Student: The target is a bacterial NifU-like protein, with this sequence: MQDLTDLYQSVILDHNRRPRNRGKLPTANRVAHGENPSCGDQCTVYLRLDGDRIGDISFDGSGCAISQASASLMTLNLKGKTAPEAEAIYADVHHLVTTGKVDENNLSDLAALAGVHQFPARIKCATLGWHAALNALKGDPITATTETHKD

The starting minibinder is: GHHRKAVDKFKSEAQARKFLRDMLKYVREEAEADEEGKGPSDNEMKDFVAKWFEENKINESPDKVIVFFELLGADEVLKMTEDELFEMFKNY

Structure prediction before any mutation:
Amino acid sequence: MQDLTDLYQSVILDHNRRPRNRGKLPTANRVAHGENPSCGDQCTVYLRLDGDRIGDISFDGSGCAISQASASLMTLNLKGKTAPEAEAIYADVHHLVTTGKVDENNLSDLAALAGVHQFPARIKCATLGWHAALNALKGDPITATTETHKD
Amino acid sequence: GHHRKAVDKFKSEAQARKFLRDMLKYVREEAEADEEGKGPSDNEMKDFVAKWFEENKINESPDKVIVFFELLGADEVLKMTEDELFEMFKNY
Repeated sequence: MQDLTDLYQSVILDHNRRPRNRGKLPTANRVAHGENPSCGDQCTVYLRLDGDRIGDISFDGSGCAISQASASLMTLNLKGKTAPEAEAIYADVHHLVTTGKVDENNLSDLAALAGVHQFPARIKCATLGWHAALNALKGDPITATTETHKD
Repeated sequence: GHHRKAVDKFKSEAQARKFLRDMLKYVREEAEADEEGKGPSDNEMKDFVAKWFEENKINESPDKVIVFFELLGADEVLKMTEDELFEMFKNY
């Protein structure tokens, strides 16, 4: 009988090998950057907010396997969500990575991050992309590309 | 329930400890060879675990052990003894 936590490990490795939604998003109207000074991980989240919902989302950056897998999972789970829904999902993820306990909330693939709680140094790695996404939702929209960047 | 620990992927406690000694040696030797004292990357540790499982004919997925070392990180491995790693294996 396959252990459920074995399936969680394969999810982490799959998202490392084949990250979802990695790269710049040309249609993004919100962008935020985060970095973890302890380990040097960096993550930029690009999203397009269509009215009050995330229509599309991507990430790019560099970092440890945990930060990359978590950011990949984040993009799948935040697509289609409102900002309050995204904040609620992150609250459940934070609880998961700090306690290891899976709540009855819709954590599905995100439950794969449960192992992080046994490695406190990785909590910031696991949350980096989530913080960047929430910051992008809070920030001012990017003016369309017609805005000229000053040198 | 059926939450197998990292140590349970090995045929015996002795085999798990041999793996951990081999991994520690690998990580330490890589750090000694590196100009900045860095241990192996996450991908290099992954390849080491997969190869070790294959060479020792372990009939289990290496994934739990691979992710354990991704969570721990080579920098933390460099600070640890075999006994400390073994205790973490028993609890992961």

Tutor: Every structure and binding effect discussed here comes from prediction rather than measurement.

Student: What happens with Arg4→Lys, in the binder's opening loop?

Tutor: Predicted binding is unchanged. The backbone of Arg4 hydrogen-bonds to the target's Asp3, while lysine finds no lasting partner, and the binder's Lys64 also loses its hydrogen bond to target Thr5. These bonds seem to contribute little. The starting design remains the running best.

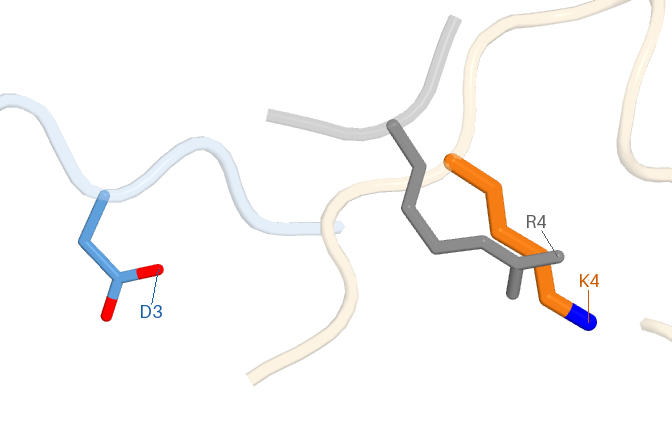
Arg4→Lys near target Asp3, with the old side chain in gray, the new one in orange and target residues in blue. These views use one predicted model apiece and draw its polar contacts as dashes; the description keeps to bonds found in a majority of the models.

Student: What about Leu71→Arg in helix 3, together with Tyr92→Phe at the binder's C-terminus?

Tutor: Predicted affinity falls sharply, and the pair is dropped. Leu71 nestles among the target's Ile66, Gly115, Val116 and Phe119, while Tyr92 hydrogen-bonds to target Gln9 and touches Phe119. The variant has no reliable placement. Burying a charge in that greasy patch is plausibly costly, but phenylalanine also lacks tyrosine's hydroxyl, so neither substitution can be singled out.

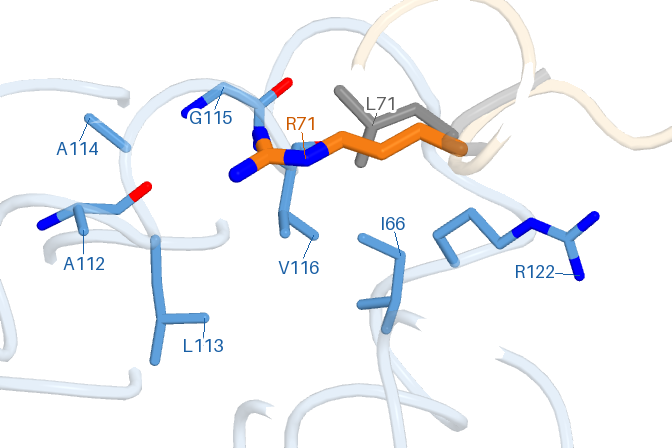
Leu71→Arg, laid onto the earlier pose, near target Ile66, Gly115, Val116 and Arg122.

Student: How does Lys9→Tyr, in the opening loop, fare?

Tutor: It is expected to be a much weaker binder, so lysine stays. Lys9 forms a salt bridge with the target's Asp6, which neutral tyrosine cannot replace. The binder shifts, making new contacts through Glu70 and Leu71, but its Asp42 lets go of target Ala65. The charge pair may help hold the original alignment.

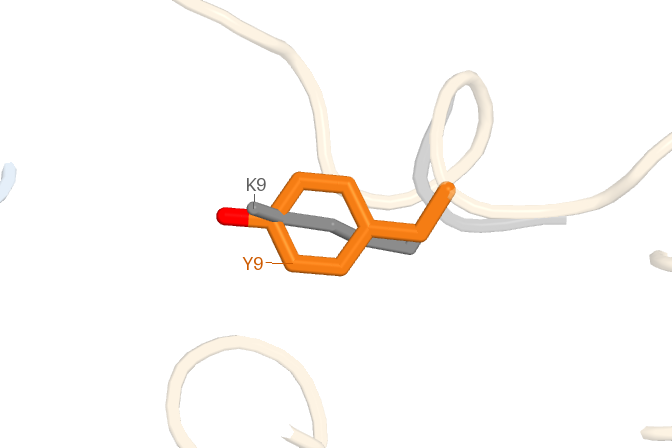
Lys9→Tyr, with the old binder laid onto the new pose and no target residue close enough to draw.

Student: And Leu72→Asp, in helix 3?

Tutor: Predicted binding is greatly reduced, and leucine is retained. Leu72 rests against the target's Phe119, whereas with aspartate no dependable pose emerges. A short, charged side chain is probably a poor partner for that aromatic ring.

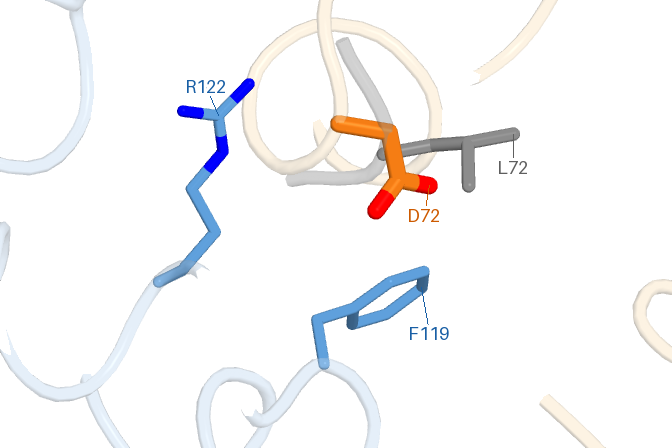
Leu72→Asp, laid onto the earlier pose, beside target Phe119 and Arg122.

Student: Suppose Val7→Ile accompanies Lys9→Tyr in the opening loop.

Tutor: Predicted affinity is far lower than for the running best, so both are discarded. Neither valine nor isoleucine at binder position 7 holds on to the target. The salt bridge to target Asp6 disappears again and the binder shifts, with new salt bridges to target Arg17 and Arg122 failing to compensate. Tyrosine alone already causes a large drop, and isoleucine does not rescue it.

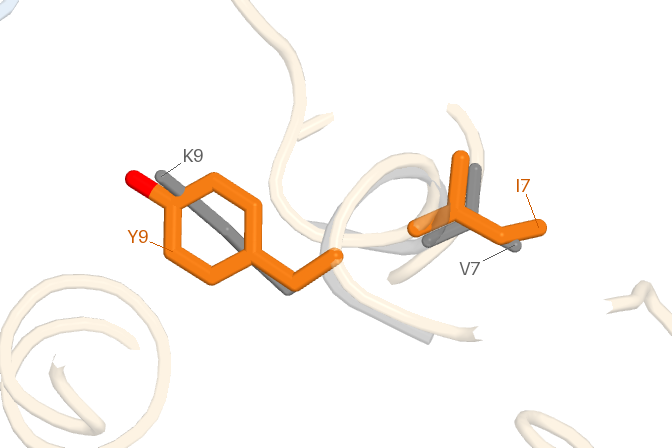
Val7→Ile and Lys9→Tyr, with the old binder laid onto the new pose and no target residue near enough to show.

Student: What does Glu70→Ile do in helix 3?

Tutor: Predicted affinity rises, making this the running best. Glutamate lies against the target's Ala65, and isoleucine keeps that contact while also reaching the target's Ile66. A branched hydrocarbon likely suits these nonpolar neighbors better than a carboxylate, which prefers water.

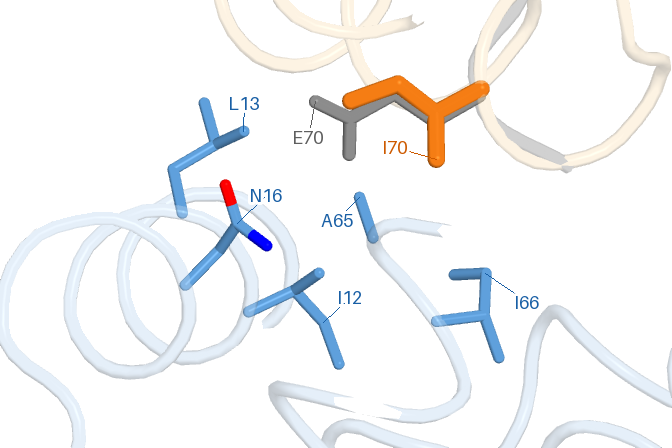
Glu70→Ile among target Ile12, Leu13, Asn16, Ala65 and Ile66.

Student: With Ile70 in place, what comes of Tyr92→His at the C-terminus?

Tutor: Predicted binding is reduced, so tyrosine stays. Histidine still touches the target's Phe119, but it hydrogen-bonds to target Gln118 instead of Gln9, and the binder's Lys64 also slips off Gln9. Tyrosine's longer reach may be better for linking Phe119 with Gln9.

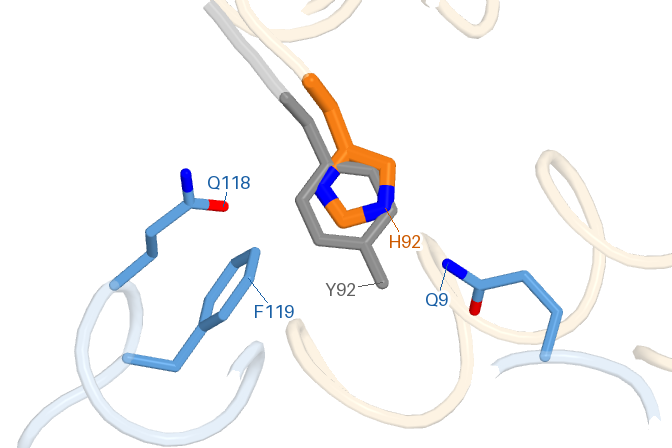
Tyr92→His with target Gln9, Gln118 and Phe119.

Student: How about Asp63→Glu, in helix 3?

Tutor: Predicted affinity holds level, and the substitution is not adopted. Aspartate sits against the target's Gln9 and Leu13. The longer glutamate keeps Leu13 and trades Gln9 for a hydrogen bond to target Ser10, while the binder's Leu71 loses side-chain contact with target Arg122. It looks like an even exchange.

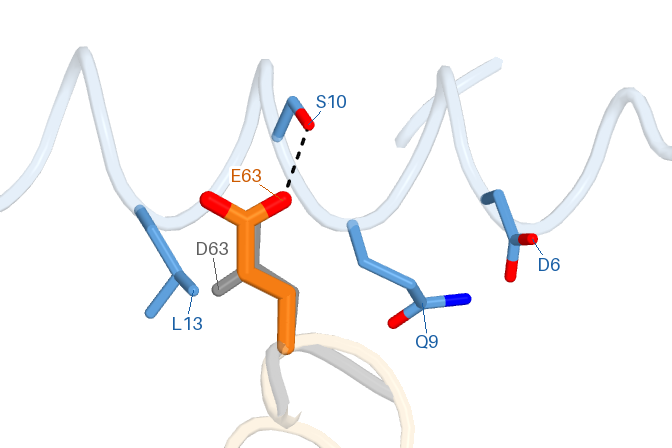
Asp63→Glu near target Asp6, Gln9, Ser10 and Leu13.

Student: What if this step is Ile70→Ala?

Tutor: The result is expected to be a weaker binder, so Ile70 remains. Alanine only grazes the target's Ala65 and Ile66, which isoleucine covers well. Since isoleucine outperforms both glutamate and alanine, the position seems to need nonpolar bulk, beyond simply shedding a charge.

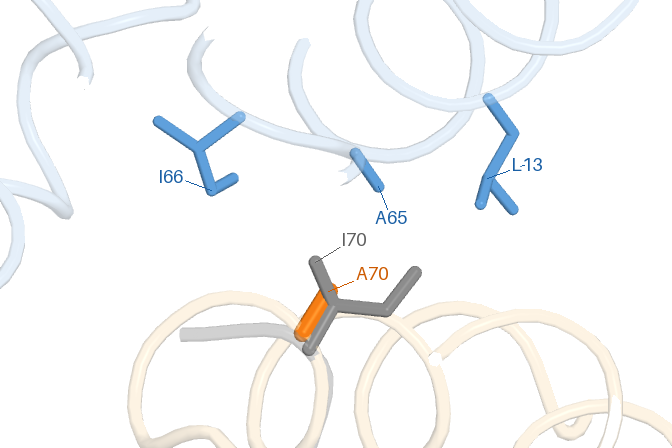
Ile70→Ala beside target Leu13, Ala65 and Ile66.

Student: What follows from Lys9→Arg in the opening loop, plus Lys46→Ile in helix 2?

Tutor: Predicted binding is improved, and both enter the running best. Arginine preserves the salt bridge to target Asp6. Lys46 sits near the target's similarly charged Arg17, whereas isoleucine is neutral and brushes target Leu13 and Asn16. The binder's Asn43 also gains a hydrogen bond to Asn16. Relief of repulsion is a reasonable explanation, but this step cannot apportion the credit.

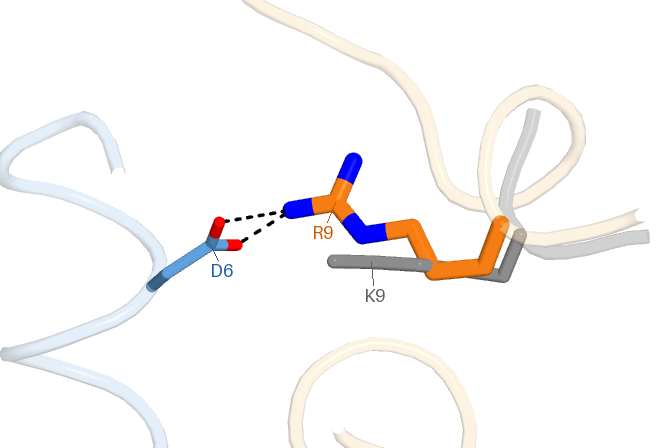
Lys9→Arg with target Asp6.

Student: And Asp42→Val in helix 2, combined with Leu71→Val in helix 3?

Tutor: Predicted affinity falls steeply, and neither is kept. Val42 still touches the target's Ala65 but cannot hydrogen-bond to its backbone as aspartate does. The shorter Val71 retains target Phe119 and Arg122 while losing Ile66, Gly115 and Val116. The binder's Asn43 and Ile70 lose contacts too. Either the missing polar anchor or the underfilled patch could be responsible, or both.

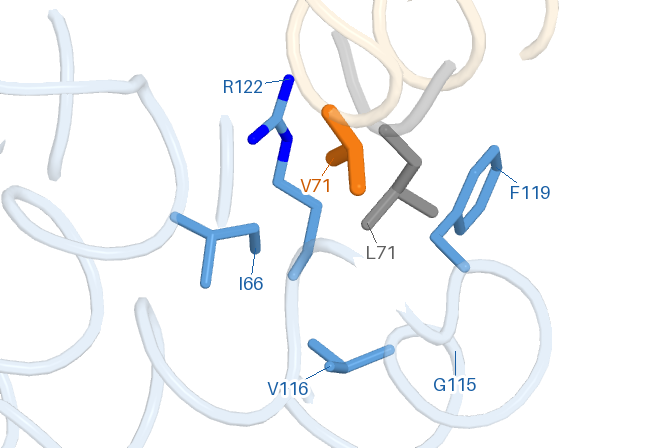
Leu71→Val among target Ile66, Gly115, Val116, Phe119 and Arg122.

Student: Where does Phe68→Tyr, in helix 3, lead?

Tutor: Predicted binding is about the same, so phenylalanine stays. Either ring lies against the target's Phe119. Elsewhere, the binder's Leu71 regains side-chain contact with target Arg122, while its Tyr92 loses the hydrogen bond to target Gln9. The added hydroxyl appears tolerated without offering anything.

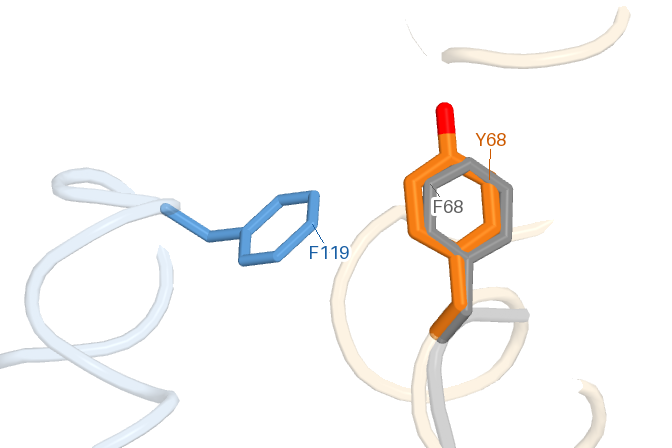
Phe68→Tyr beside target Phe119.

Student: What about the binder's Ile66→Lys, also in helix 3?

Tutor: Predicted affinity is higher, and Lys66 joins the running best. Both side chains contact the target's Leu13, lysine presumably through its hydrocarbon stem, leaving its charged tip free to meet water. The binder's Ile46 now settles against Leu13 too. That closer fit may help, though the contacts explain the gain only in part.

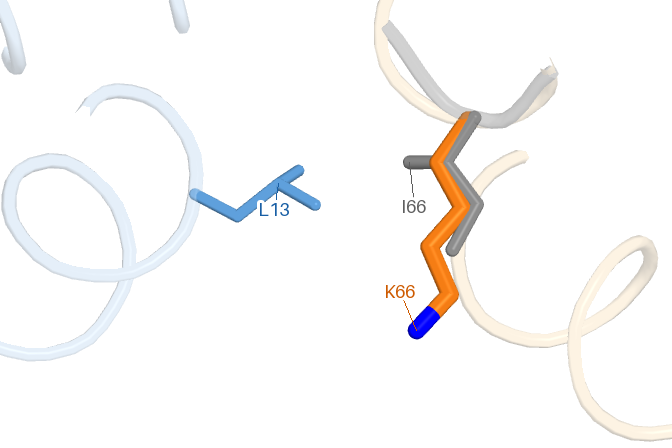
Binder Ile66→Lys next to target Leu13.

Student: How does Met88→Tyr do in helix 5?

Tutor: Predicted affinity is essentially unchanged, and methionine is retained. Met88 touches the target's Phe119, while tyrosine makes no persistent contact. This contact seems dispensable, perhaps because other binder residues still surround the ring.

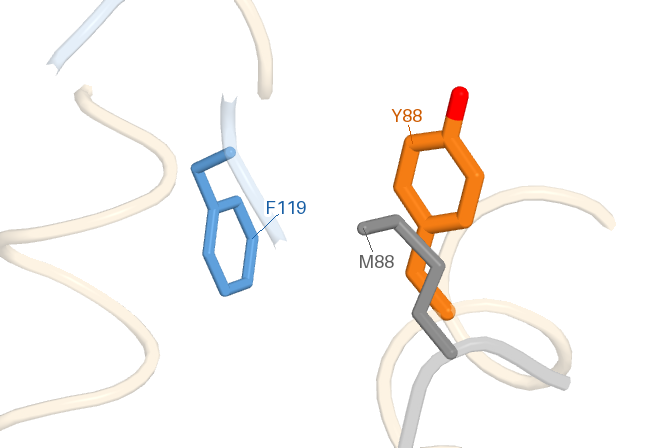
Met88→Tyr near target Phe119.

Student: What happens with Val67→Asn in helix 3 and Asn91→Thr in helix 5?

Tutor: Predicted binding is unchanged, and the pair is not carried forward. Valine fits against the target's Gln9, Ile12 and Leu13. Asn67 gives up Ile12 but keeps Leu13 and hydrogen-bonds to Gln9's side chain and backbone. Either residue at binder position 91 merely skims target Gln118. The new polar bonds may offset the lost packing, though the substitutions are not separated.

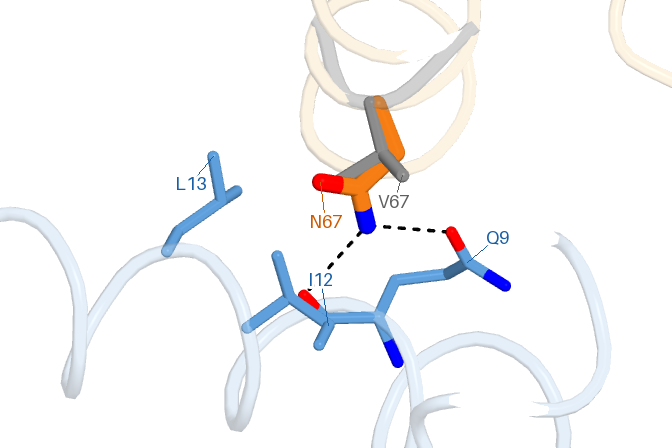
Val67→Asn with target Gln9, Ile12 and Leu13.

Student: And Lys64→Ser with Leu72→Trp, both in helix 3?

Tutor: Predicted affinity is lower, so both are rejected. Serine hardly reaches the target's Gln9, where lysine rests. Tryptophan keeps leucine's contact with target Phe119 and its backbone hydrogen bond to target Arg122, but the binder's Phe68 and Met88 come off Phe119, and its Val67 leaves target Ile12. The large ring may crowd its neighbors, although shortening Lys64 could also contribute.

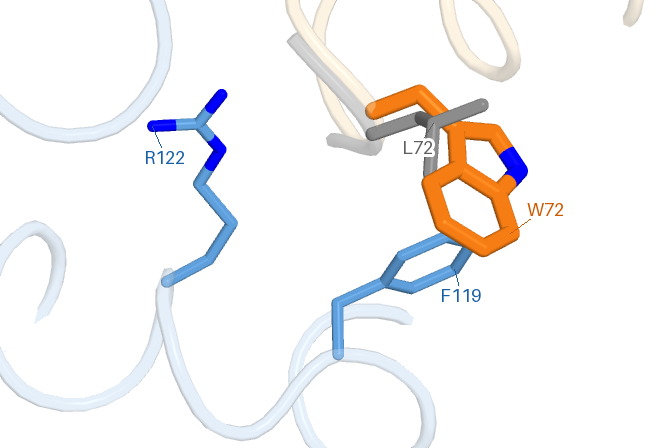
Leu72→Trp beside target Phe119 and Arg122.

Student: Which design comes out best overall?

Tutor: The one carrying Lys9→Arg, Lys46→Ile, Ile66→Lys and Glu70→Ile. It is expected to be a much stronger binder than the starting design, and its modelled interface is confident.

Its sequence is: GHHRKAVDRFKSEAQARKFLRDMLKYVREEAEADEEGKGPSDNEMIDFVAKWFEENKINESPDKVKVFFILLGADEVLKMTEDELFEMFKNY

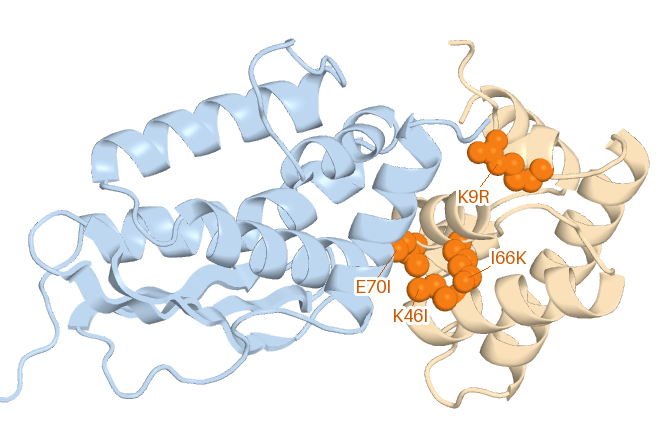
The whole final complex, with the target pale blue, the binder pale orange and side chains differing from the start as orange spheres.

Student: So what does this target want from a binder?

Tutor: The predictions favor a largely nonpolar face on binder helix 3. Ile70 supplies bulk against the target's Ala65 and Ile66, Leu71 fills the patch formed by target Ile66, Gly115, Val116 and Phe119, and Leu72 and an aromatic residue at 68 flank Phe119. The binder's Ile46, Lys66 and Val67 gather around target Leu13.

Around that core, they favor a positive residue at binder position 9 for target Asp6, and tyrosine over histidine at 92, spanning target Gln9 and Phe119. Asp42, which bonds to the target's backbone at Ala65, seems worth preserving, as does a neutral residue at 46 near target Arg17, though neither is tested alone. Binder positions 4, 63 and 88 tolerate the substitutions tried.

The predictions argue against tyrosine at 9, glutamate or alanine at 70, and aspartate at 72. Less certainly, since the evidence comes from paired substitutions, they also disfavor charging or shortening Leu71 and enlarging Leu72.